# Side-chain replacements in an antibody Fv against a Rhizobium protein

A phenylalanine stands out among the acidic residues of a loop in the DUF6894 domain-containing protein from Rhizobium sp. BG4. That loop, a helix and nearby strands formed the site for an antibody Fv. All structures and binding effects here were computed, and none was measured.

Target: MRYFFNVKSEAFDEIDKEGSDFPDVAAAHQEAVRSAREMVAELVLNDDRIDGMRYEIADEANEVVATVWFRDVLKLD

Starting design: VH: EVKLVESGGGLVAPGGSLKLSCAASGFTFSDYAMSWVRQTPEKRLEWVAYISKSGSYTYYPDTVKGRFTISRDNAKNTLYLQMSSLKSEDTAIYYCIRNLLGDYYWGQGTTLTVSS VL: DVLMTQTPLSLPVSLGDQASISCRSSQTLSTPLMKSRFEWYLQKPGQSPKLLIYRASNRASGVPDRFSGSGSGTDFTLKISRVEAEDLGVYYCFQGLGAYLTFGGGTKLEIK

Modelled complex:
């Protein structure tokens, strides 16, 4: 199934026009978590805020089927 | 067809100021974040400013922070770059950019020369 | 900040040769979603930079199939299988991350 991985925040949106194929939403969710960790690493190096940033995973009907908050991919106390 | 047309470049003395404009057409301007990127005489490309689609958020690299101000007028479909305290290293072609992954759209550029 | 290191800075070729340009990013682009941020641009003389490859390996509209992009992690490569005169110019690797646009230093493809 095709899923679209849009980055949302107060400051910017990054729209995924092409999408990527995954067997189900759970697999798409795992991909978004891995990607968010890579993004957070660079954002931290830039001294940027991450607390409002998220992936909104949409299906082909443009319905949001999962949300991955960037703050939630960090392992904190 | 998407068009971005920069204007306002010219010759300015060090310490001077200049405001660049970018007229946008062929797309819904208020749906896109916009950027300015400059190309130095050595052909290096350097990002210099970003503005969110609403205009509420702006970002700059340390090299221009405090000297450059990006702004937009969504009613006029126009992007601006106000530059002050200009230095010789600011000499470049300045490109207006419509931000979209896999479809960043570049204008034709306008030239700023900072020379005594 | 992301740093992108392009090699070589100048690439003299004969027409018909294969050409290869490398770009190393300080940001790891391991996942398909992160590779989607990596692009190649060509600037021909007198023009603005134009998109050549997006999502690390997809040719932009109108780009001949002699161009191919590949790579993952930190290392990306652009190949031209048979250089033609219209391919001459400066090639840039690029990465976009939110507000931050980062470019490699450029590779000038020129006739030897």
């Amino acid at each position: 199934m095709r899923y679209f991985f849009n980055v949302k925040s107060e400051a910017f949106d990054e729209i995924d026009k092409e999408g990527s194929d995954f067997p189900d939403v759970a697999a798409a969710h795992q991909e978004a978590v891995r990607s968010a960790r890579e993004m957070v690493a660079e954002l931290v190096l830039n001294d940027d805020r991450i607390d409002g940033m998220r992936y909104e995973i949409a299906d082909e009907a443009n319905e949001v089927v999962a949300t991955v908050w960037f703050r939630d991919v960090l392992k904190l106390d | 067809e998407v068009k971005l047309v920069e204007s306002g470049g010219g010759l300015v003395a060090p310490g001077g100021s200049l405001k660049l404009s970018c007229a946008a057409s062929g797309f819904t301007f208020s749906d896109y974040a916009m950027s300015w990127v400059r190309q130095t005489p050595e052909k290096r490309l350097e990002w210099v400013a970003y503005i969110s689609k609403s205009g509420s958020y702006t970002y700059y690299p340390d090299t221009v922070k405090g000297r450059f101000t990006i702004s937009r007028d969504n009613a006029k479909n126009t992007l601006y770059l106000q530059m002050s305290s200009l230095k010789s290293e600011d000499t470049a072609i300045y490109y207006c950019i419509r931000n979209l992954l896999g479809d960043y759209y570049w204008g034709q550029g306008t030239t700023l020369t900072v020379s005594s | 900040d992301v740093l992108m290191t392009q090699t070589p800075l100048s690439l003299p070729v004969s027409l018909g040769d294969q050409a290869s340009i490398s770009c190393r990013s300080s940001q790891t682009l391991s996942t398909p979603l992160m590779k989607s941020r990596f692009e190649w641009y060509l600037q021909k003389p007198g023009q603005s930079p134009k998109l050549l490859i997006y999502r690390a390996s997809n040719r932009a509209s109108g780009v001949p199939d002699r161009f191919s992009g590949s790579g993952s992690g930190t290392d990306f490569t652009l190949k031209i299988s048979r250089v033609e005169a219209e391919d001459l110019g400066v090639y840039y690797c690029f990465q976009g991350l939110g507000a931050y646009l980062t470019f490699g230093g450029g590779t000038k493809l020129e006739i030897k």

Binder residues are labelled heavy or light and numbered sequentially along each chain. Each mutant was built from, and compared with, the working design, the best so far.

## 1. Light G98W

With light G98W included, the binder was predicted to outbind the starting design. The CDR-L3 glycine offered only a backbone hydrogen bond to target Glu14. Tryptophan kept it and reached target Phe12, Met39, Leu43, Met53 and Phe70, probably filling a hydrophobic pocket. This became the working design.

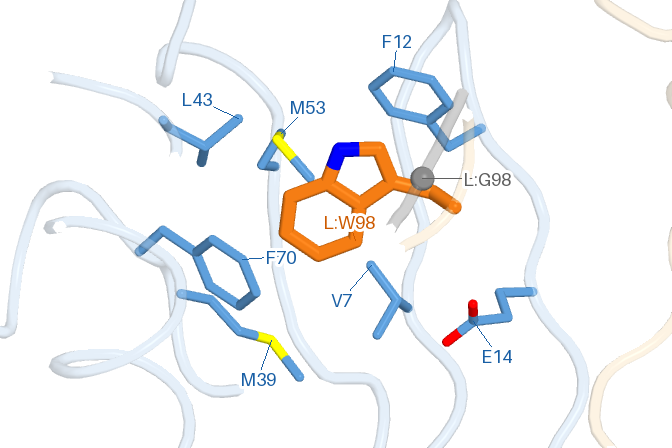
Light G98W near target Phe12, Met39 and Leu43, with the old side chain gray, the new one orange and target residues blue. The close-ups each come from a single predicted structure, whose polar contacts are dashed; some don't hold up in repeat predictions, and the text doesn't count them.

## 2. Light R55K

What light R55K did, basically, was leave predicted binding as it was. The CDR-L2 arginine formed salt bridges with target Asp16 and Glu18 and a hydrogen bond to Ser20. Lysine held only Glu18, but a new hydrogen bond from light Tyr54 to that glutamate may have compensated. Arginine stayed.

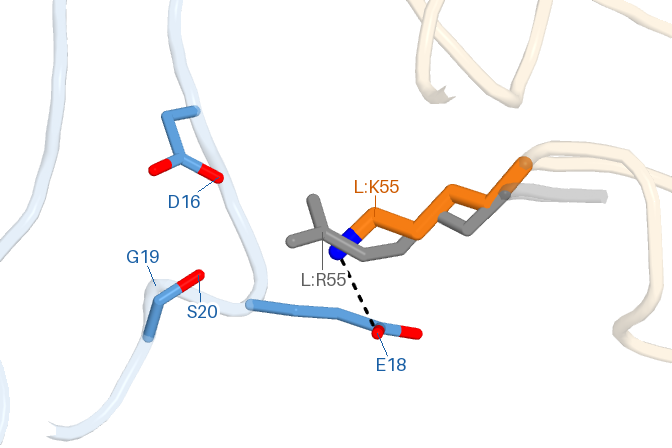
Light R55K with target Asp16, Glu18 and Ser20.

## 3. Light P32R

In predicted binding, the light P32R mutant was impaired. The CDR-L1 proline rested against target Glu31. Arginine made a salt bridge there, but the binder repositioned, losing contacts with target Glu14, Arg34 and Glu38. Proline, which may have held the loop's shape, was kept.

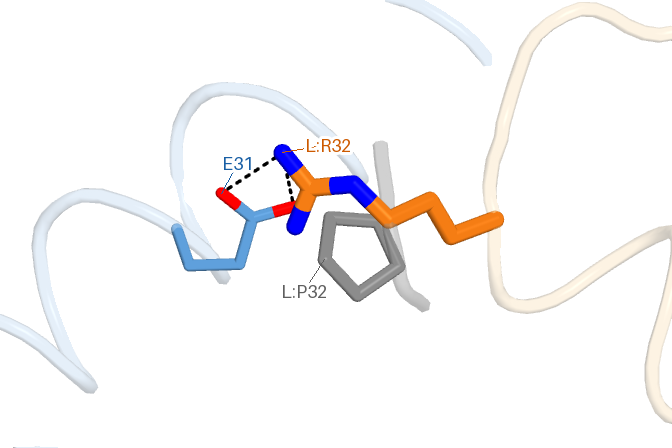
Light P32R with target Glu31.

## 4. Light L33S and light Y54K

With light L33S and Y54K together, the binder was expected to outperform the working design. In CDR-L1, leucine had lain against target Phe5, Glu31, Ser35 and Tyr55; serine still touched Phe5 and hydrogen-bonded to Tyr55. In the framework, tyrosine had grazed target Glu18, whereas lysine formed a salt bridge. Either polar pairing could explain the gain, and both replacements were carried forward.

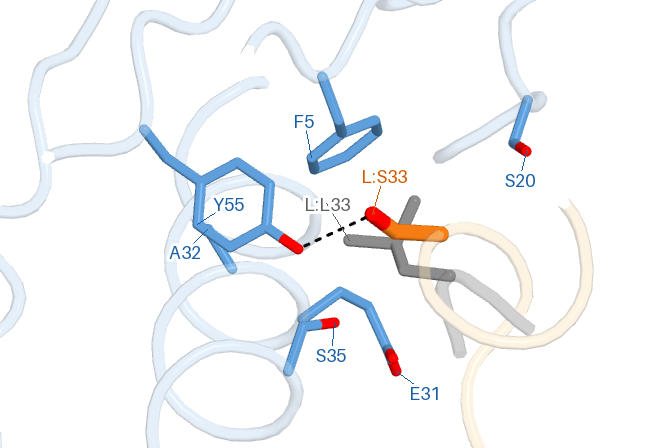
Light L33S with target Phe5, Glu31, Ser35 and Tyr55.

## 5. Heavy Y59N and light G96R

Heavy Y59N with light G96R sharply reduced predicted binding. The CDR-H2 tyrosine had covered target Ala11 and Phe12, while asparagine made no lasting contact, and neighbouring tyrosines lost contacts too. The CDR-L3 arginine gained a salt bridge to target Glu14, which glycine had only brushed. Lost aromatic packing or crowding by arginine could be responsible, and neither replacement was kept.

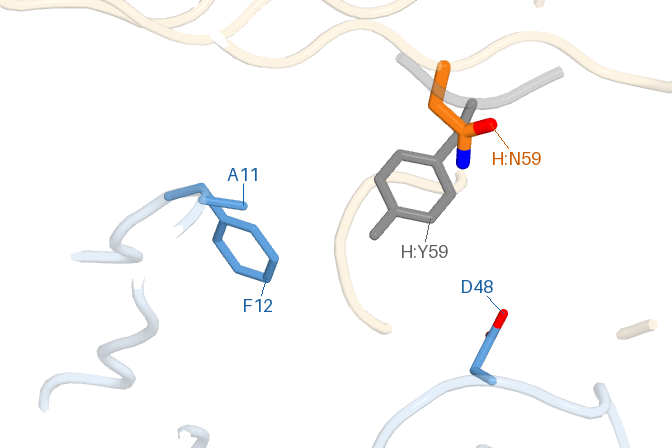
Heavy Y59N with target Ala11, Phe12 and Asp48.

## 6. Heavy K53R

The heavy K53R mutant was essentially unchanged in modelled binding. Both side chains formed a salt bridge from CDR-H2 to target Asp13, suggesting that either positive group served, although nearby contacts with target Ala11 and Phe12 were lost. Lysine remained.

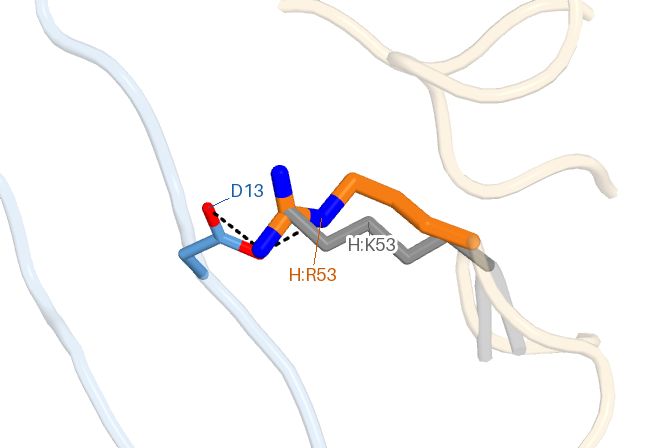
Heavy K53R with target Asp13.

## 7. Heavy Y50R

Carrying heavy Y50R, the binder was predicted to fall far below the working design. The CDR-H2 tyrosine had lain against target Phe12 and hydrogen-bonded to the Ala11 backbone. Arginine instead engaged target Glu42 and Asn46 as the binder moved. Its salt bridge apparently could not replace the ring's hold on the loop, and tyrosine stayed.

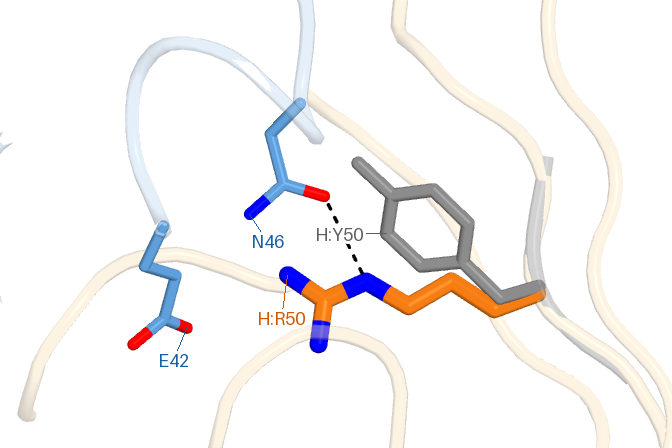
Heavy Y50R with target Glu42 and Asn46, the old binder overlaid on the new pose.

## 8. Light L97P

What light L97P did was cut predicted binding severely. The CDR-L3 leucine had contacted target Met39 and Glu42, but proline merely skimmed Glu14. CDR-L1 also lost hydrogen bonds to target Ser35 and Tyr55. Proline may have distorted the backbone beside the pocket-filling residue, and it was dropped.

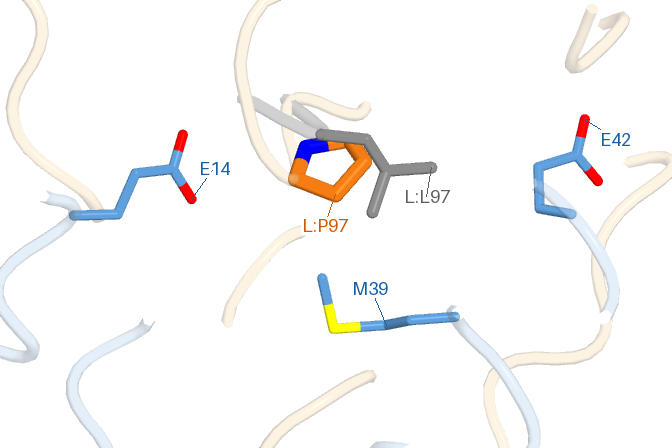
Light L97P with target Glu14, Met39 and Glu42.

## 9. Heavy K53R and light S30F

The mutant with heavy K53R and light S30F was greatly impaired in predicted binding. Arginine preserved the salt bridge to target Asp13. The CDR-L1 serine had hydrogen-bonded to target Glu38 through both backbone and side chain, whereas phenylalanine found no stable contact. Since heavy K53R alone was neutral, light S30F was the likely cause. Neither was retained.

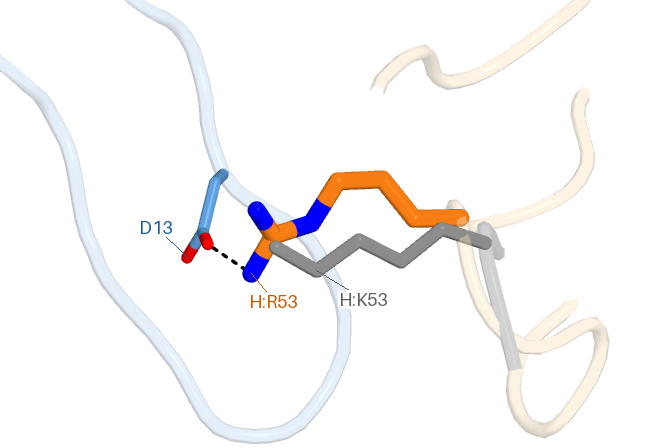
Heavy K53R with target Asp13.

## 10. Light M34S and light G96Y

With light M34S and G96Y, the binder was expected to trail the working design badly. The CDR-L1 methionine had stretched across target Ser35, Glu38 and Met39; serine, probably too short, lost them all. Tyrosine in CDR-L3 gained no lasting contact, and the light chain's N-terminus let go of target Glu42. The two effects could not be separated, and both replacements were discarded.

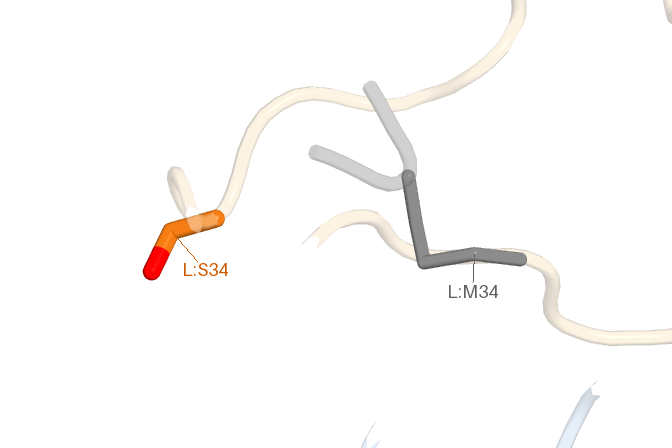
Light M34S, the old binder overlaid on the new pose, with no target residue near enough to draw.

## 11. Light S30Y and light K54F

Together, light S30Y and K54F lowered modelled binding steeply. Tyrosine only grazed target Glu38, losing serine's hydrogen bonds, and phenylalanine gave up lysine's salt bridge to target Glu18. Each ring removed a partner for a carboxylate, so either could have contributed. The working design stood.

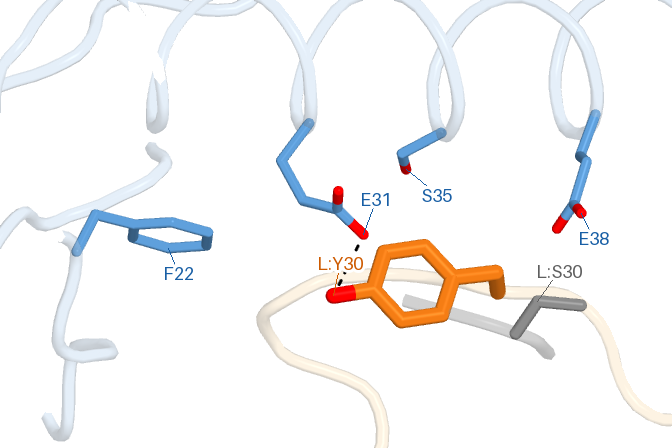
Light S30Y with target Glu31, Ser35 and Glu38.

## 12. Light W98L

In predicted binding, the light W98L mutant was improved. Leucine matched tryptophan's contacts in the working design, with target Val7, Phe12, Met39, Leu43 and Met53. It also kept the backbone hydrogen bond to Glu14 and added packing there, while light Arg37 gained contact with target Met39. The smaller, branched side chain probably fitted more comfortably, and this became the working design.

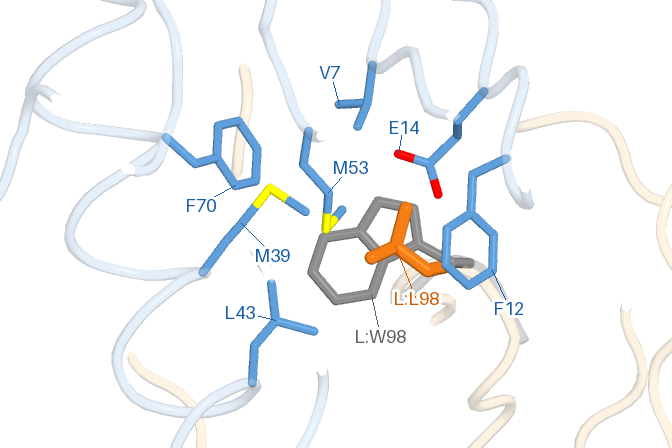
Light W98L with target Val7, Phe12, Glu14, Met39, Leu43 and Met53.

## 13. Heavy Y59F and heavy L101D

With heavy Y59F and L101D included, the binder was predicted to do far worse. Phenylalanine preserved tyrosine's packing against target Ala11 and Phe12. In CDR-H3, aspartate traded leucine's contact with target Glu14 for a hydrogen bond to the Ile15 backbone. Repulsion from the acidic loop seemed plausible, though aspartate was not tested alone. Neither was kept.

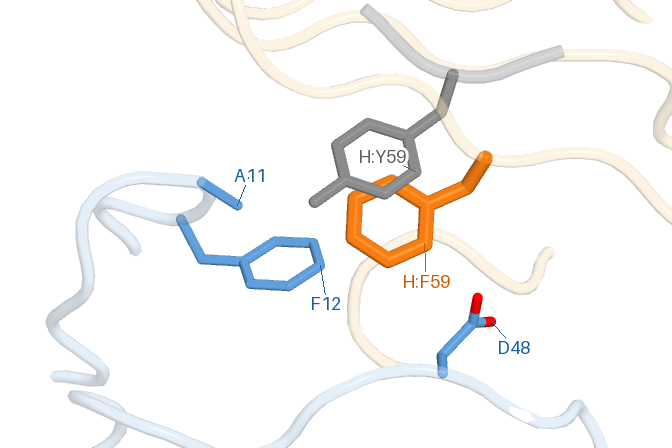
Heavy Y59F with target Ala11, Phe12 and Asp48.

## 14. Light T31A and light L98V

Light T31A with L98V reduced predicted binding. In CDR-L1, alanine lost threonine's hydrogen bond to target Ser35 but gained a backbone bond to Glu38. Valine kept its backbone bond to target Glu14, yet of the pocket residues it reached only Phe12. An underfilled pocket may have contributed, and the pair was set aside.

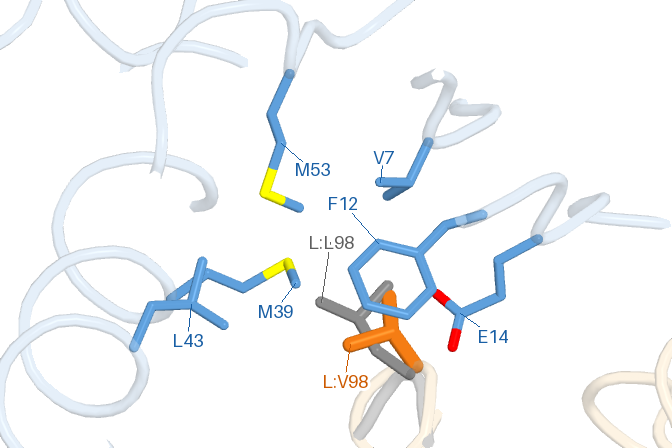
Light L98V with target Val7, Phe12, Met39, Leu43 and Met53.

## 15. Light L98Y

The light L98Y mutant was impaired in computed binding. Tyrosine retained target Phe12, Leu43 and the Glu14 backbone bond, but lost Val7, Met39 and Met53. Since the larger tryptophan had reached these, shape or the polar hydroxyl seemed a likelier problem than size. Leucine stayed.

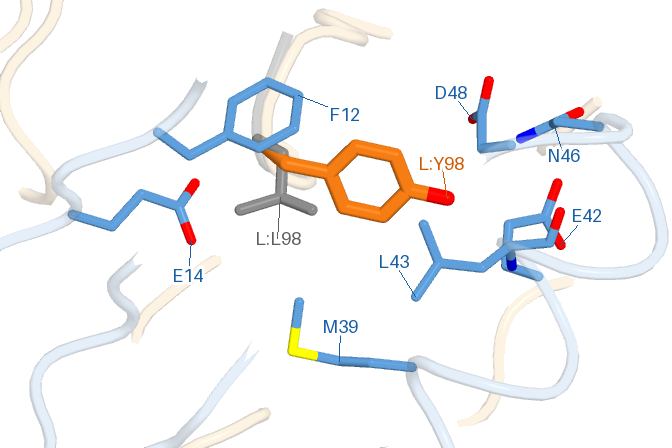
Light L98Y with target Phe12, Glu14, Met39 and Leu43.

## 16. Heavy L100E

With heavy L100E, the binder was expected to track the working design closely. Glutamate kept the CDR-H3 leucine's packing against target Lys17 and added a salt bridge. However, heavy Asp103 lost its own bridge to that lysine, so one acid apparently just displaced another. The replacement was not adopted.

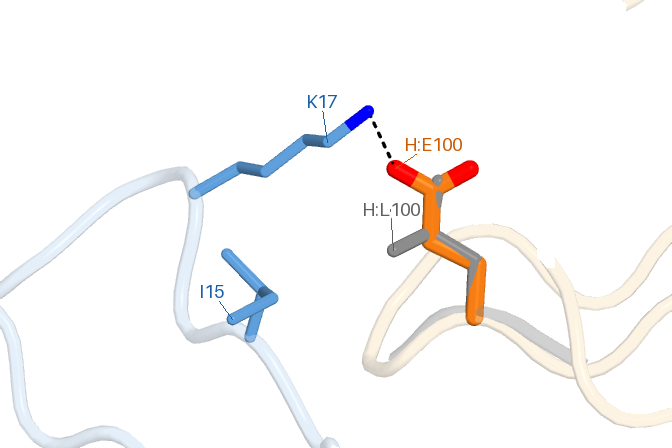
Heavy L100E with target Ile15 and Lys17.

## 17. Light A99G

Light A99G left predicted binding about where it was. The CDR-L3 alanine lay against target Phe12, which glycine scarcely reached, suggesting that the methyl group contributed little. Alanine remained.

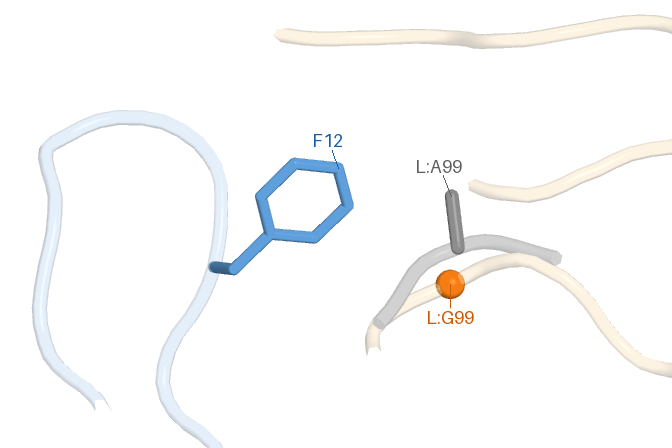
Light A99G with target Phe12.

## What the predictions favor

The best design was mutant 12, carrying light L33S, Y54K and G98L. It was predicted to bind far better than the start, with a confidently modelled interface.

Final design: VH: EVKLVESGGGLVAPGGSLKLSCAASGFTFSDYAMSWVRQTPEKRLEWVAYISKSGSYTYYPDTVKGRFTISRDNAKNTLYLQMSSLKSEDTAIYYCIRNLLGDYYWGQGTTLTVSS VL: DVLMTQTPLSLPVSLGDQASISCRSSQTLSTPSMKSRFEWYLQKPGQSPKLLIKRASNRASGVPDRFSGSGSGTDFTLKISRVEAEDLGVYYCFQGLLAYLTFGGGTKLEIK

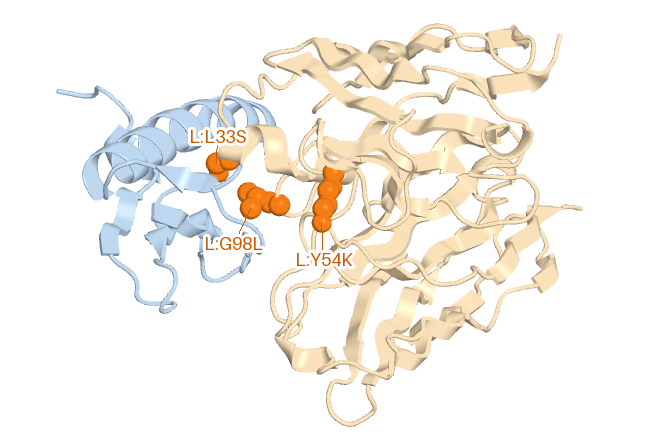
The final complex, with the target pale blue, the binder pale orange and side chains differing from the start as orange spheres.

The predictions favored filling the target's hydrophobic pocket around Phe12, Met39 and Leu43 from light position 98, where leucine beat tryptophan, tyrosine and, indirectly, glycine. They also supported aromatic rings at heavy 50 and 59 against target Ala11 and Phe12, and light Met34 and Leu97 along the helix, though heavy 59 and light 34 were changed only in pairs.

Around that core, the favored design set positive side chains at heavy 53 and light 54 and 55 against target Asp13, Asp16 and Glu18. Small hydroxyl-bearing residues at light 30, 31 and 33 met target Glu38, Ser35 and Tyr55.

The predictions argued against proline at light 97 and arginine at light 32 or heavy 50, where new salt bridges came with a displaced binder. On evidence from paired replacements, they also disfavored rings at light 30, bulk at light 96 and an acid at heavy 101.